# A minibinder interface on a bacterial DUF2442 protein

The surface covered by the binder consisted mostly of loops, together with parts of the strands and helices of the target, a bacterial DUF2442 domain-containing protein. It mixed acidic and hydrophobic side chains with a few basic ones.

Target sequence: MTHPIYKILSIKIIAPYTLELMFDDNTVKKIDFRNILHGEMFTPLKDLKLFNQVKIDPEVFTIVWPNGADFDPALLHDWEKHEKELVERLTLKDSIT

Starting 63-residue minibinder: QILNPKAQIELAFKIMRARGATEEQKLEALRIFREHLLDGNSPMPAEAFRAWFNAQVSRVMAQ

This is the structural model for those sequences.
């Protein structure tokens, strides 16, 4: 049983907190990150200046921010399947603190 | 010596490079690291993090 491996090849900032990502299988995803900006790693990205410093890590080919926040490329590739659960996990972290 | 998440990710990459992890192995080790953070395991002493993450890299590389 293997975890799917995708590489993110390019990023385009298309609106505040919204990225267009191109994957090595030619899939293009437009993802609005606004709903997941919770918890210790992602709350700082509410600062749009920090959010806009996103780049592709050349070792693992996923998006990364200067504070160390990143994502599994497979999660981003299949964002629709994962967004709801991720939002719930991250907002639960906020309510505990 | 207490590491916040940014310091932890920086050390994680240093460990993975030193261990010679492949791209696939790095992705899997980082997945484990992200779950560790989501479980509320930051901040953390540097020595504890180093020991823990090296063990995870060893498990990933043994697969």
């Amino acid at each position: 049983m293997t975890h799917p491996i995708y590489k993110i090849l390019s990023i385009k900032i298309i609106a505040p907190y919204t990225l267009e990502l191109m994957f090595d299988d030619n899939t293009v995803k437009k993802i609005d990150f606004r709903n997941i900006l919770h918890g210790e790693m992602f709350t700082p990205l509410k600062d749009l200046k920090l959010f806009n410093q996103v780049k592709i890590d050349p070792e693992v080919f996923t998006i990364v921010w200067p504070n160390g926040a990143d994502f599994d490329p497979a999660l981003l590739h299949d964002w629709e399947k994962h967004e709801k659960e991720l939002v719930e996990r991250l907002t639960l972290k906020d309510s505990i603190t | 010596q207490i590491l916040n998440p940014k310091a932890q990710i920086e050390l994680a990459f240093k460990i993975m490079r030193a261990r010679g992890a492949t791209e696939e192995q790095k992705l899997e080790a980082l997945r484990i690291f992200r779950e560790h953070l989501l479980d509320g395991n930051s901040p953390m002493p540097a020595e504890a993090f180093r020991a823990w993450f090296n063990a995870q890299v060893s498990r990933v590389m043994a697969q």

All structures and changes in binding described here were predicted by computation, and none was measured. Each design was built from, and compared with, the best sequence up to that point, called the reference. Mutations always refer to the binder.

## The binder's first two helices and adjoining loops

K26L+E35R+L38F altered helix 2 of the starting binder, whose contacts were unknown because it could not be placed reliably on the target. The design was predicted to bind worse. Its placement was also uncertain, so no structural reason could be given.

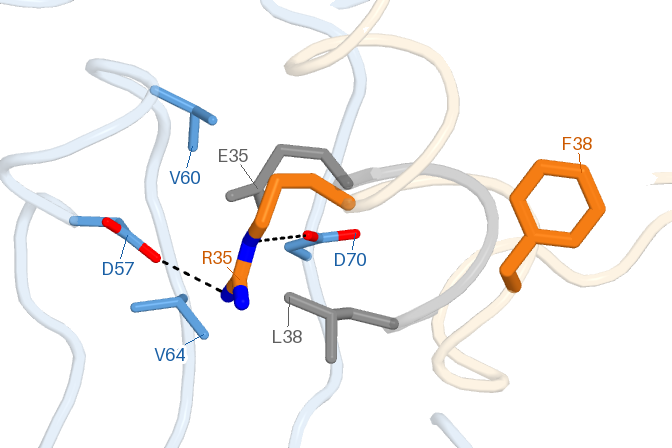
L38F and E35R near target D57, V60, V64 and D70, with the old binder overlaid on the new pose (old side chains gray, new ones orange, target residues blue). The close-ups each come from a single predicted structure, whose polar contacts are dashed; some don't hold up in repeat predictions, and the text doesn't count them.

F13K+E23Y changed one position in each of helices 1 and 2, again with no known contacts to start from. Predicted binding was worse. The complex remained ill defined, and the starting sequence stayed the reference.

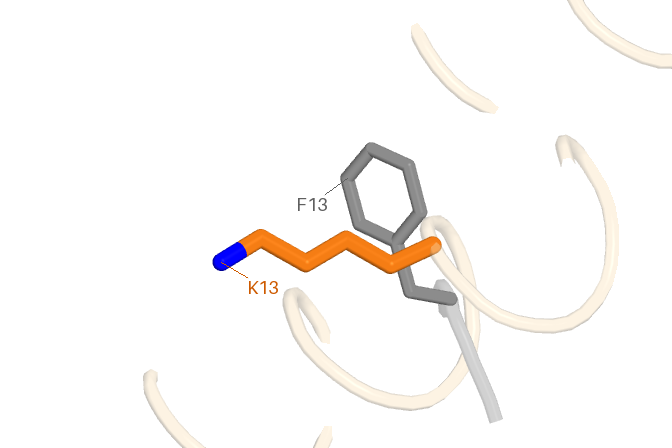
F13K, with the old binder overlaid on the new pose and no target residue near enough to draw.

E23L+L27Q+S42E replaced two helix 2 residues and a loop serine, none with defined partners. This design was predicted to bind far better and became the reference. The binder now had a clear position, with L23 resting against target K7, V60 and F61. Q27 lay against target I5 and P73 and hydrogen-bonded to the backbone of target Y6 and V60, while E42 formed a salt bridge with target K93, despite lying near target E40. Removing a charge from a partly hydrophobic patch and offering an amide to exposed backbone plausibly both helped, although the contributions could not be separated.

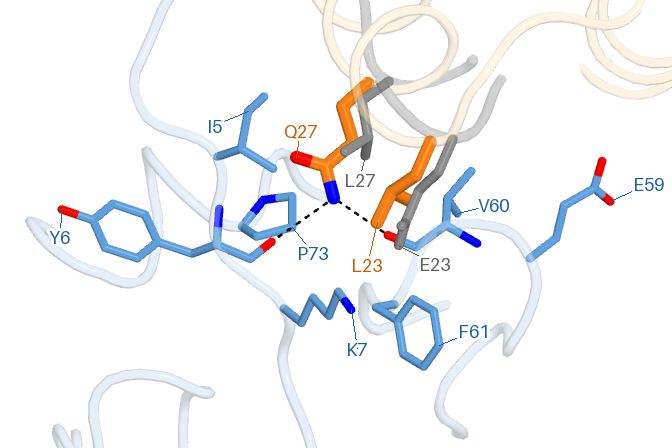
L27Q and E23L with target I5, Y6, K7, V60, F61 and P73.

P5Y replaced a helix 1 proline that touched target E40 and M41. Predicted binding was about the same, and the mutation was not kept. The tyrosine met target M41 and G68 and hydrogen-bonded to target D70, apparently exchanging one set of contacts for another of similar value.

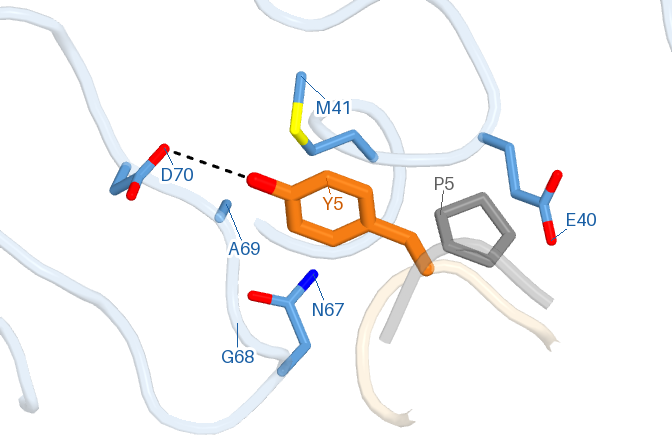
P5Y with target E40, M41, G68 and D70.

In R17H+L38W+E42K, the outgoing R17 and E42 had formed salt bridges with target E59 and K93, respectively, and L38 had lain against target R89 and L90. The combination was predicted to bind far worse. H17 only grazed target E59, and K42 had no lasting partner. W38 reached target F42, F71 and L86, but either this hydrophobic contact failed to repay the lost charge pairs or the bulky ring carried its own cost.

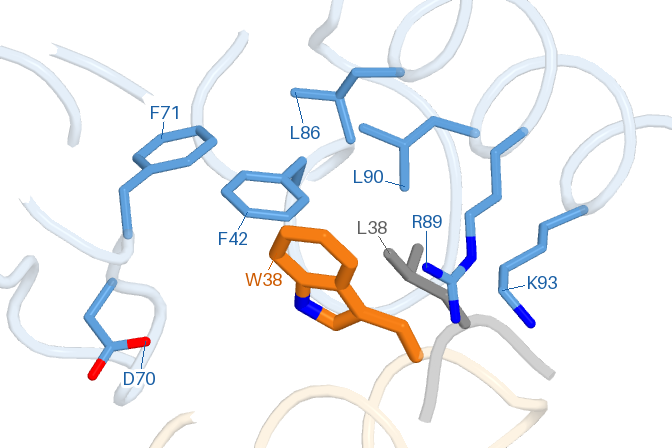
L38W with target F42, F71, L86, R89, L90 and K93.

## Helix 1 and the target loop around N67

K6Y+E24D+L30K changed K6, which touched target N67 and hydrogen-bonded to the backbone of target P66, along with E24, next to target I5, and L30, in slight contact with target V60. Binding was predicted to be far worse. The binder could no longer be positioned with confidence, which left the cause open.

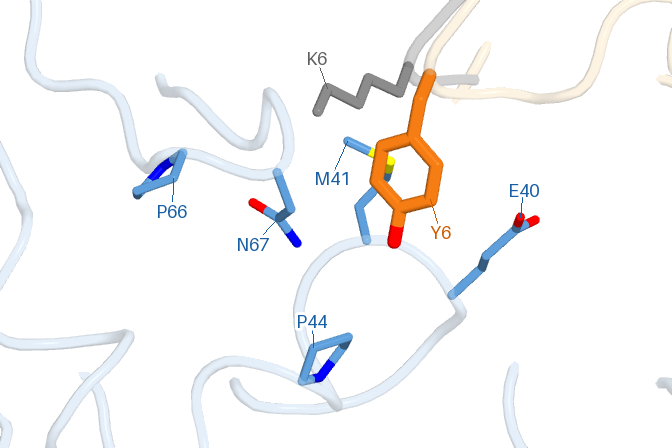
K6Y overlaid on the earlier design's pose, with target E40, M41, P44, P66 and N67.

K6Y was then made alone, replacing the same lysine beside target P66 and N67. It too was predicted to bind far worse, so this mutation was sufficient for a large loss. The tyrosine contacted target M41 and hydrogen-bonded to target N67 and the backbone of target E40, but the bond to target P66 was gone. A flexible, positive side chain probably suited this loop better than a rigid ring.

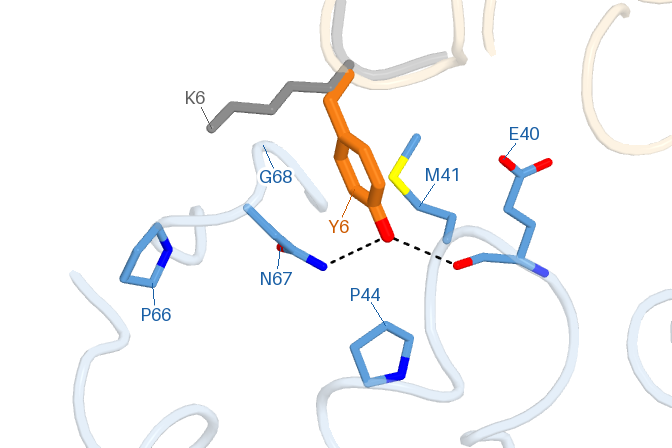
K6Y with target E40, M41, P66, N67 and G68.

I9K+T22N replaced an isoleucine lying against target G68 and a loop threonine with no persistent contact. The pair was predicted to bind better and was carried into the reference. K9 hydrogen-bonded to the backbone of target G68 and formed a salt bridge with target D70, while binder L30 settled against target V60. Because N22 also lacked a partner, the new charge pair was the likelier explanation, though it was not tested alone.

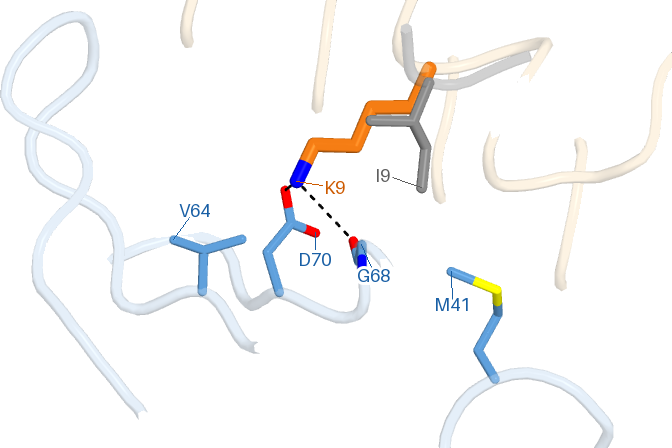
I9K with target M41, V64, G68 and D70.

## The target's N-terminus and charged patches

P5V+E28G altered the proline beside target E40 and M41 and a glutamate that touched target M1 and hydrogen-bonded to target H3. The prediction was for worse binding. V5 kept the proline's partners, whereas G28 had none, and binder F13 and K26 lost contact with target E59 and V60, respectively. Glycine may have cost both the N-terminal contacts and some stability in helix 2.

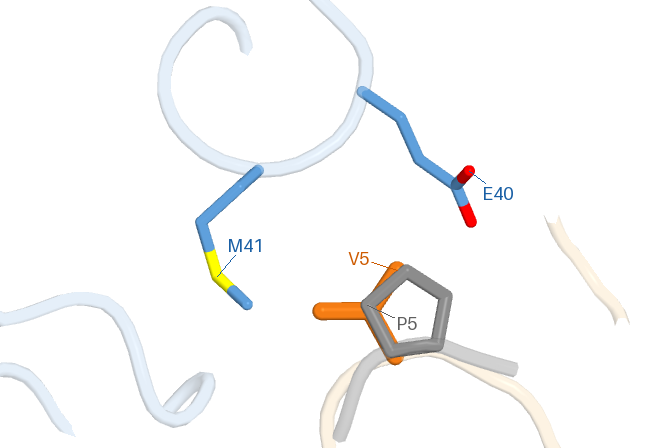
P5V with target E40 and M41.

E28F+E35Q+E42D changed three glutamates: E28 beside target M1 and H3, E35 paired with target R89, and E42 paired with target K93. This design was predicted to bind worse. D42 preserved its salt bridge, but F28 and Q35 only brushed target H3 and R89, and binder R34 switched its salt bridge from target D70 to D72. The loss of polar contacts at positions 28 and 35 was a plausible cause.

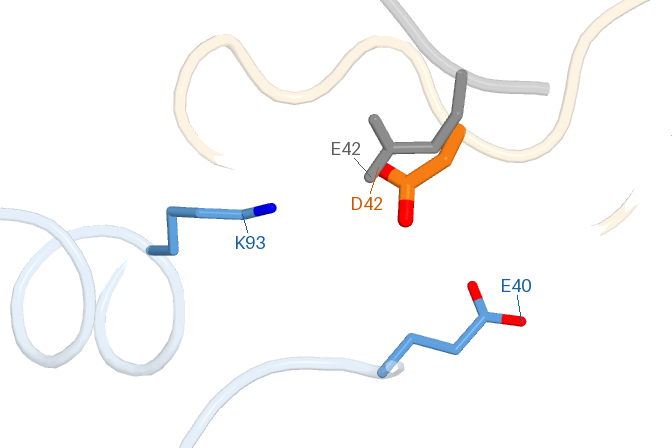
E42D with target E40 and K93.

R17Y+E28N+G40W replaced the arginine paired with target E59, the glutamate at target M1 and H3, and a loop glycine just within reach of target K93. Far worse binding was predicted. All three new residues made only marginal contact, and binder F13 and K26 no longer packed against target E59. As in the design containing R17H, a loosened hold on that acid may have mattered.

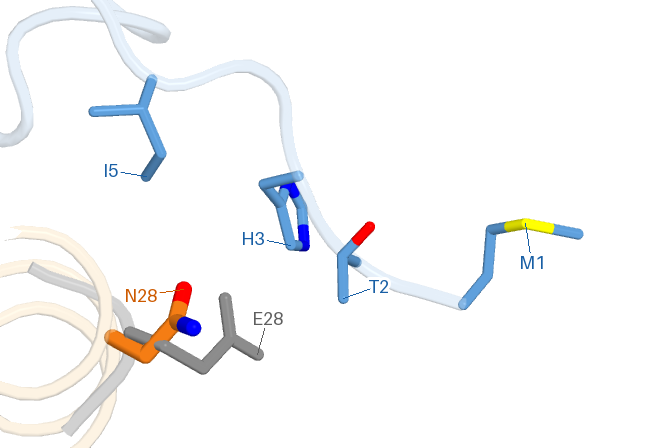
E28N with target M1, T2, H3 and I5.

K9R+D39A+E42D involved residues that formed salt bridges with target D70, R89 and K93, respectively. Predicted binding hardly changed, and the reference stood. R9 paired with both target D57 and D70 and lay against target V64 and G68, while A39 and D42 made no stable contact. Either the lost bridges were worth little or the arginine compensated for them.

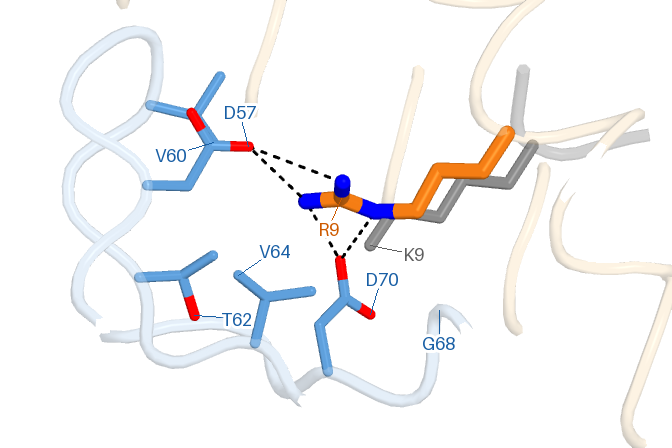
K9R with target D57, V64, G68 and D70.

## Helix 2 and the loop that follows it

E28L+R34F+G40W revisited E28, at target M1 and H3, and G40, near target K93, and also replaced R34, which paired with target D70 and touched target D72. The design was predicted to bind far worse. L28 still met target H3, W40 added little, and F34 lay among target F42, F71, L75 and L86. These hydrophobic contacts seemed a poor substitute for a positive charge beside two aspartates, although R34F was not isolated.

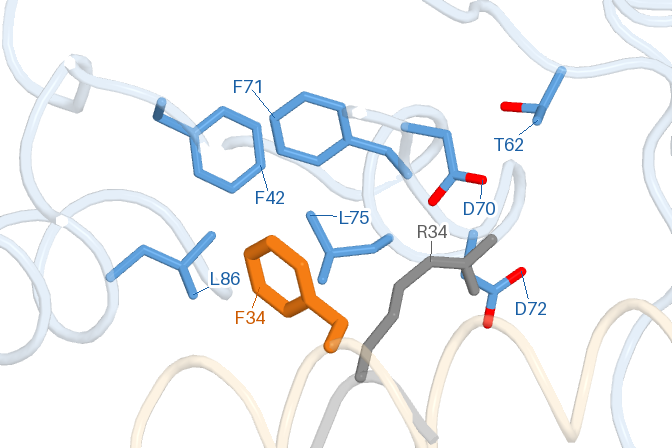
R34F with target F42, D70, F71, D72, L75 and L86.

Q27I changed the glutamine that sat against target I5 and P73 and bonded to the backbone of target Y6 and V60. On its own, this mutation made predicted binding far worse. No reliable placement remained, as with the early sequences carrying leucine here. A branched hydrocarbon cannot hydrogen-bond and would probably have covered the target's backbone groups without satisfying them.

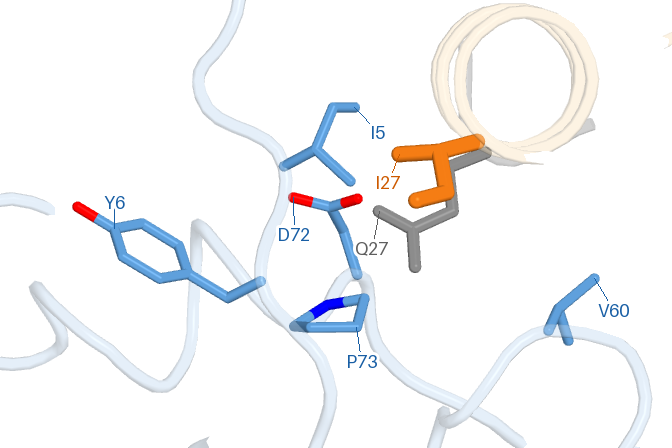
Q27I overlaid on the earlier design's pose, with target I5, Y6, V60, D72 and P73.

P45E replaced a loop proline that had no regular partner on the target. The design was predicted to bind about as well as the reference and was not adopted. The glutamate found no partner either, consistent with a position outside the interface.

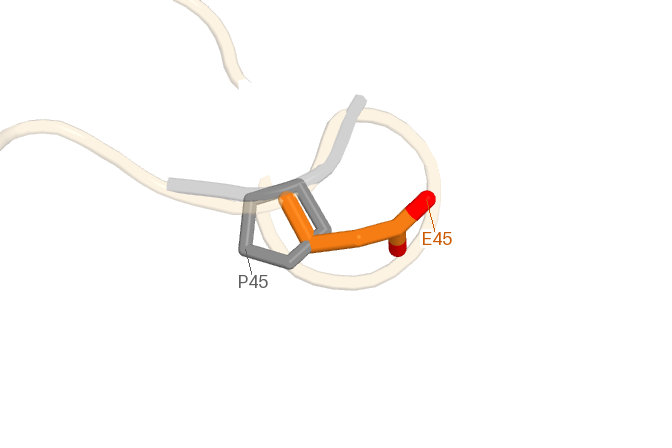
P45E, with no target residue near enough to draw.

Q27N+E35Y shortened the amide bonded to target Y6 and V60 and replaced the glutamate paired with target R89. Predicted binding was essentially unchanged, so the reference was retained. Y35 rested on target R89, while N27 lost the backbone bonds and only skimmed target D72 and P73. The contacts did not readily explain this tolerance. Polarity at position 27 may have mattered more than those particular bonds, or Y35 may have offset a loss.

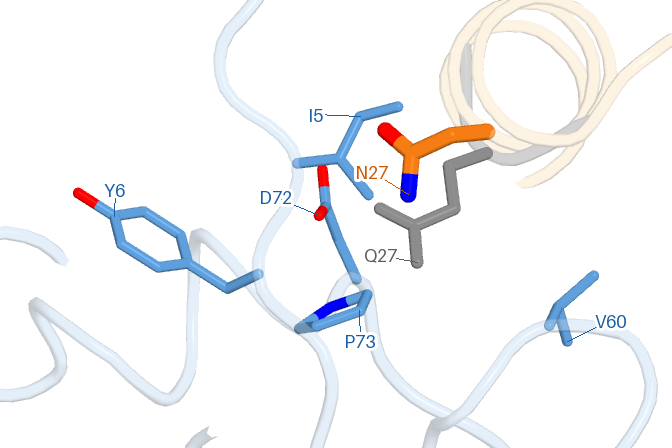
Q27N with target I5, Y6, V60, D72 and P73.

## The target loop around E40

P5I+K6A changed neighbours that, in this reference, touched target E40 and M41 and target N67, respectively. The design was predicted to bind worse. Binder I5 kept the proline's contacts and added target G68, but A6 scarcely reached the loop around target N67. Together with K6Y, this pointed to loss of the lysine as the likelier cause.

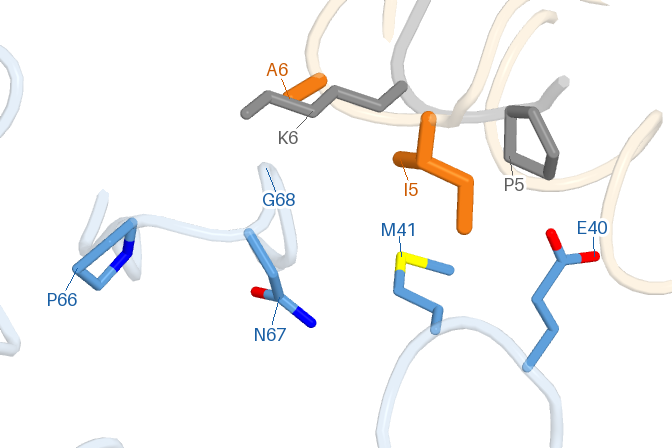
P5I and K6A with target E40, M41, P66, N67 and G68.

P43H replaced a loop proline that made no sustained contact with the target. It was predicted to bind better and became the reference. The histidine lay against target E40 and hydrogen-bonded to it, and binder E42 was no longer close to that acid. Binder L38 gained contact with target K93, as did binder R34 with target F71. The benefit probably combined a new polar contact with reduced repulsion.

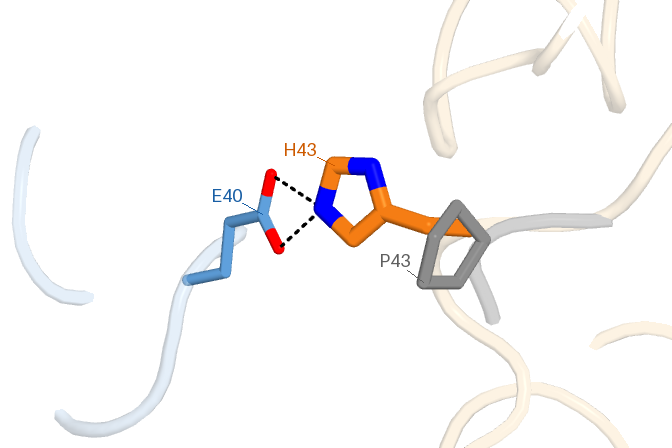
P43H with target E40.

## The interface as a whole

The best design overall carried I9K+T22N+E23L+L27Q+S42E+P43H. It had a confidently modelled interface and was predicted to bind far better than the starting binder.

Final sequence: QILNPKAQKELAFKIMRARGANLEQKQEALRIFREHLLDGNEHMPAEAFRAWFNAQVSRVMAQ

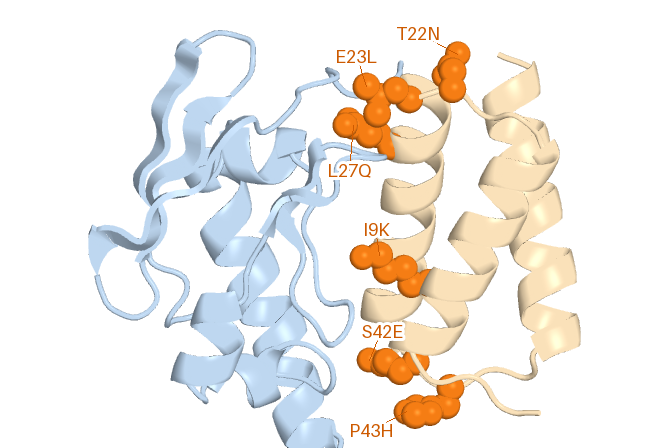
The final complex, with the target pale blue, the binder pale orange and side chains that differ from the start as orange spheres.

The predictions favored a binder that set helix 2 across the target with a polar amide at position 27, where glutamine reached the backbone of target Y6 and V60. Leucines supplied the hydrophobic contact, at position 23 against target V60 and F61, at 30 against target V60, and at 38 against target L86 and L90.

Around these, the favored designs matched the target's acids with positive side chains: R17 and K26 for target E59, R31 for target D72, and R34 and K9 (or possibly R9) for target D70. Lysine was preferred at position 6, beside target P66 and N67, and histidine at 43, beside target E40. Acids at positions 35, 39 and 42 paired with target R89 and K93 but appeared more replaceable, and positions 5 and 45 each tolerated a substitution.

The predictions most clearly disfavored tyrosine at position 6 and isoleucine at 27. Replacing R17, E28 or R34 also accompanied worse predicted binding, though always alongside other mutations. Designs that gained aromatic contact at position 34 or 38 while giving up salt bridges fared especially poorly, suggesting that this surface rewarded well-matched charges and polar groups more than added bulk.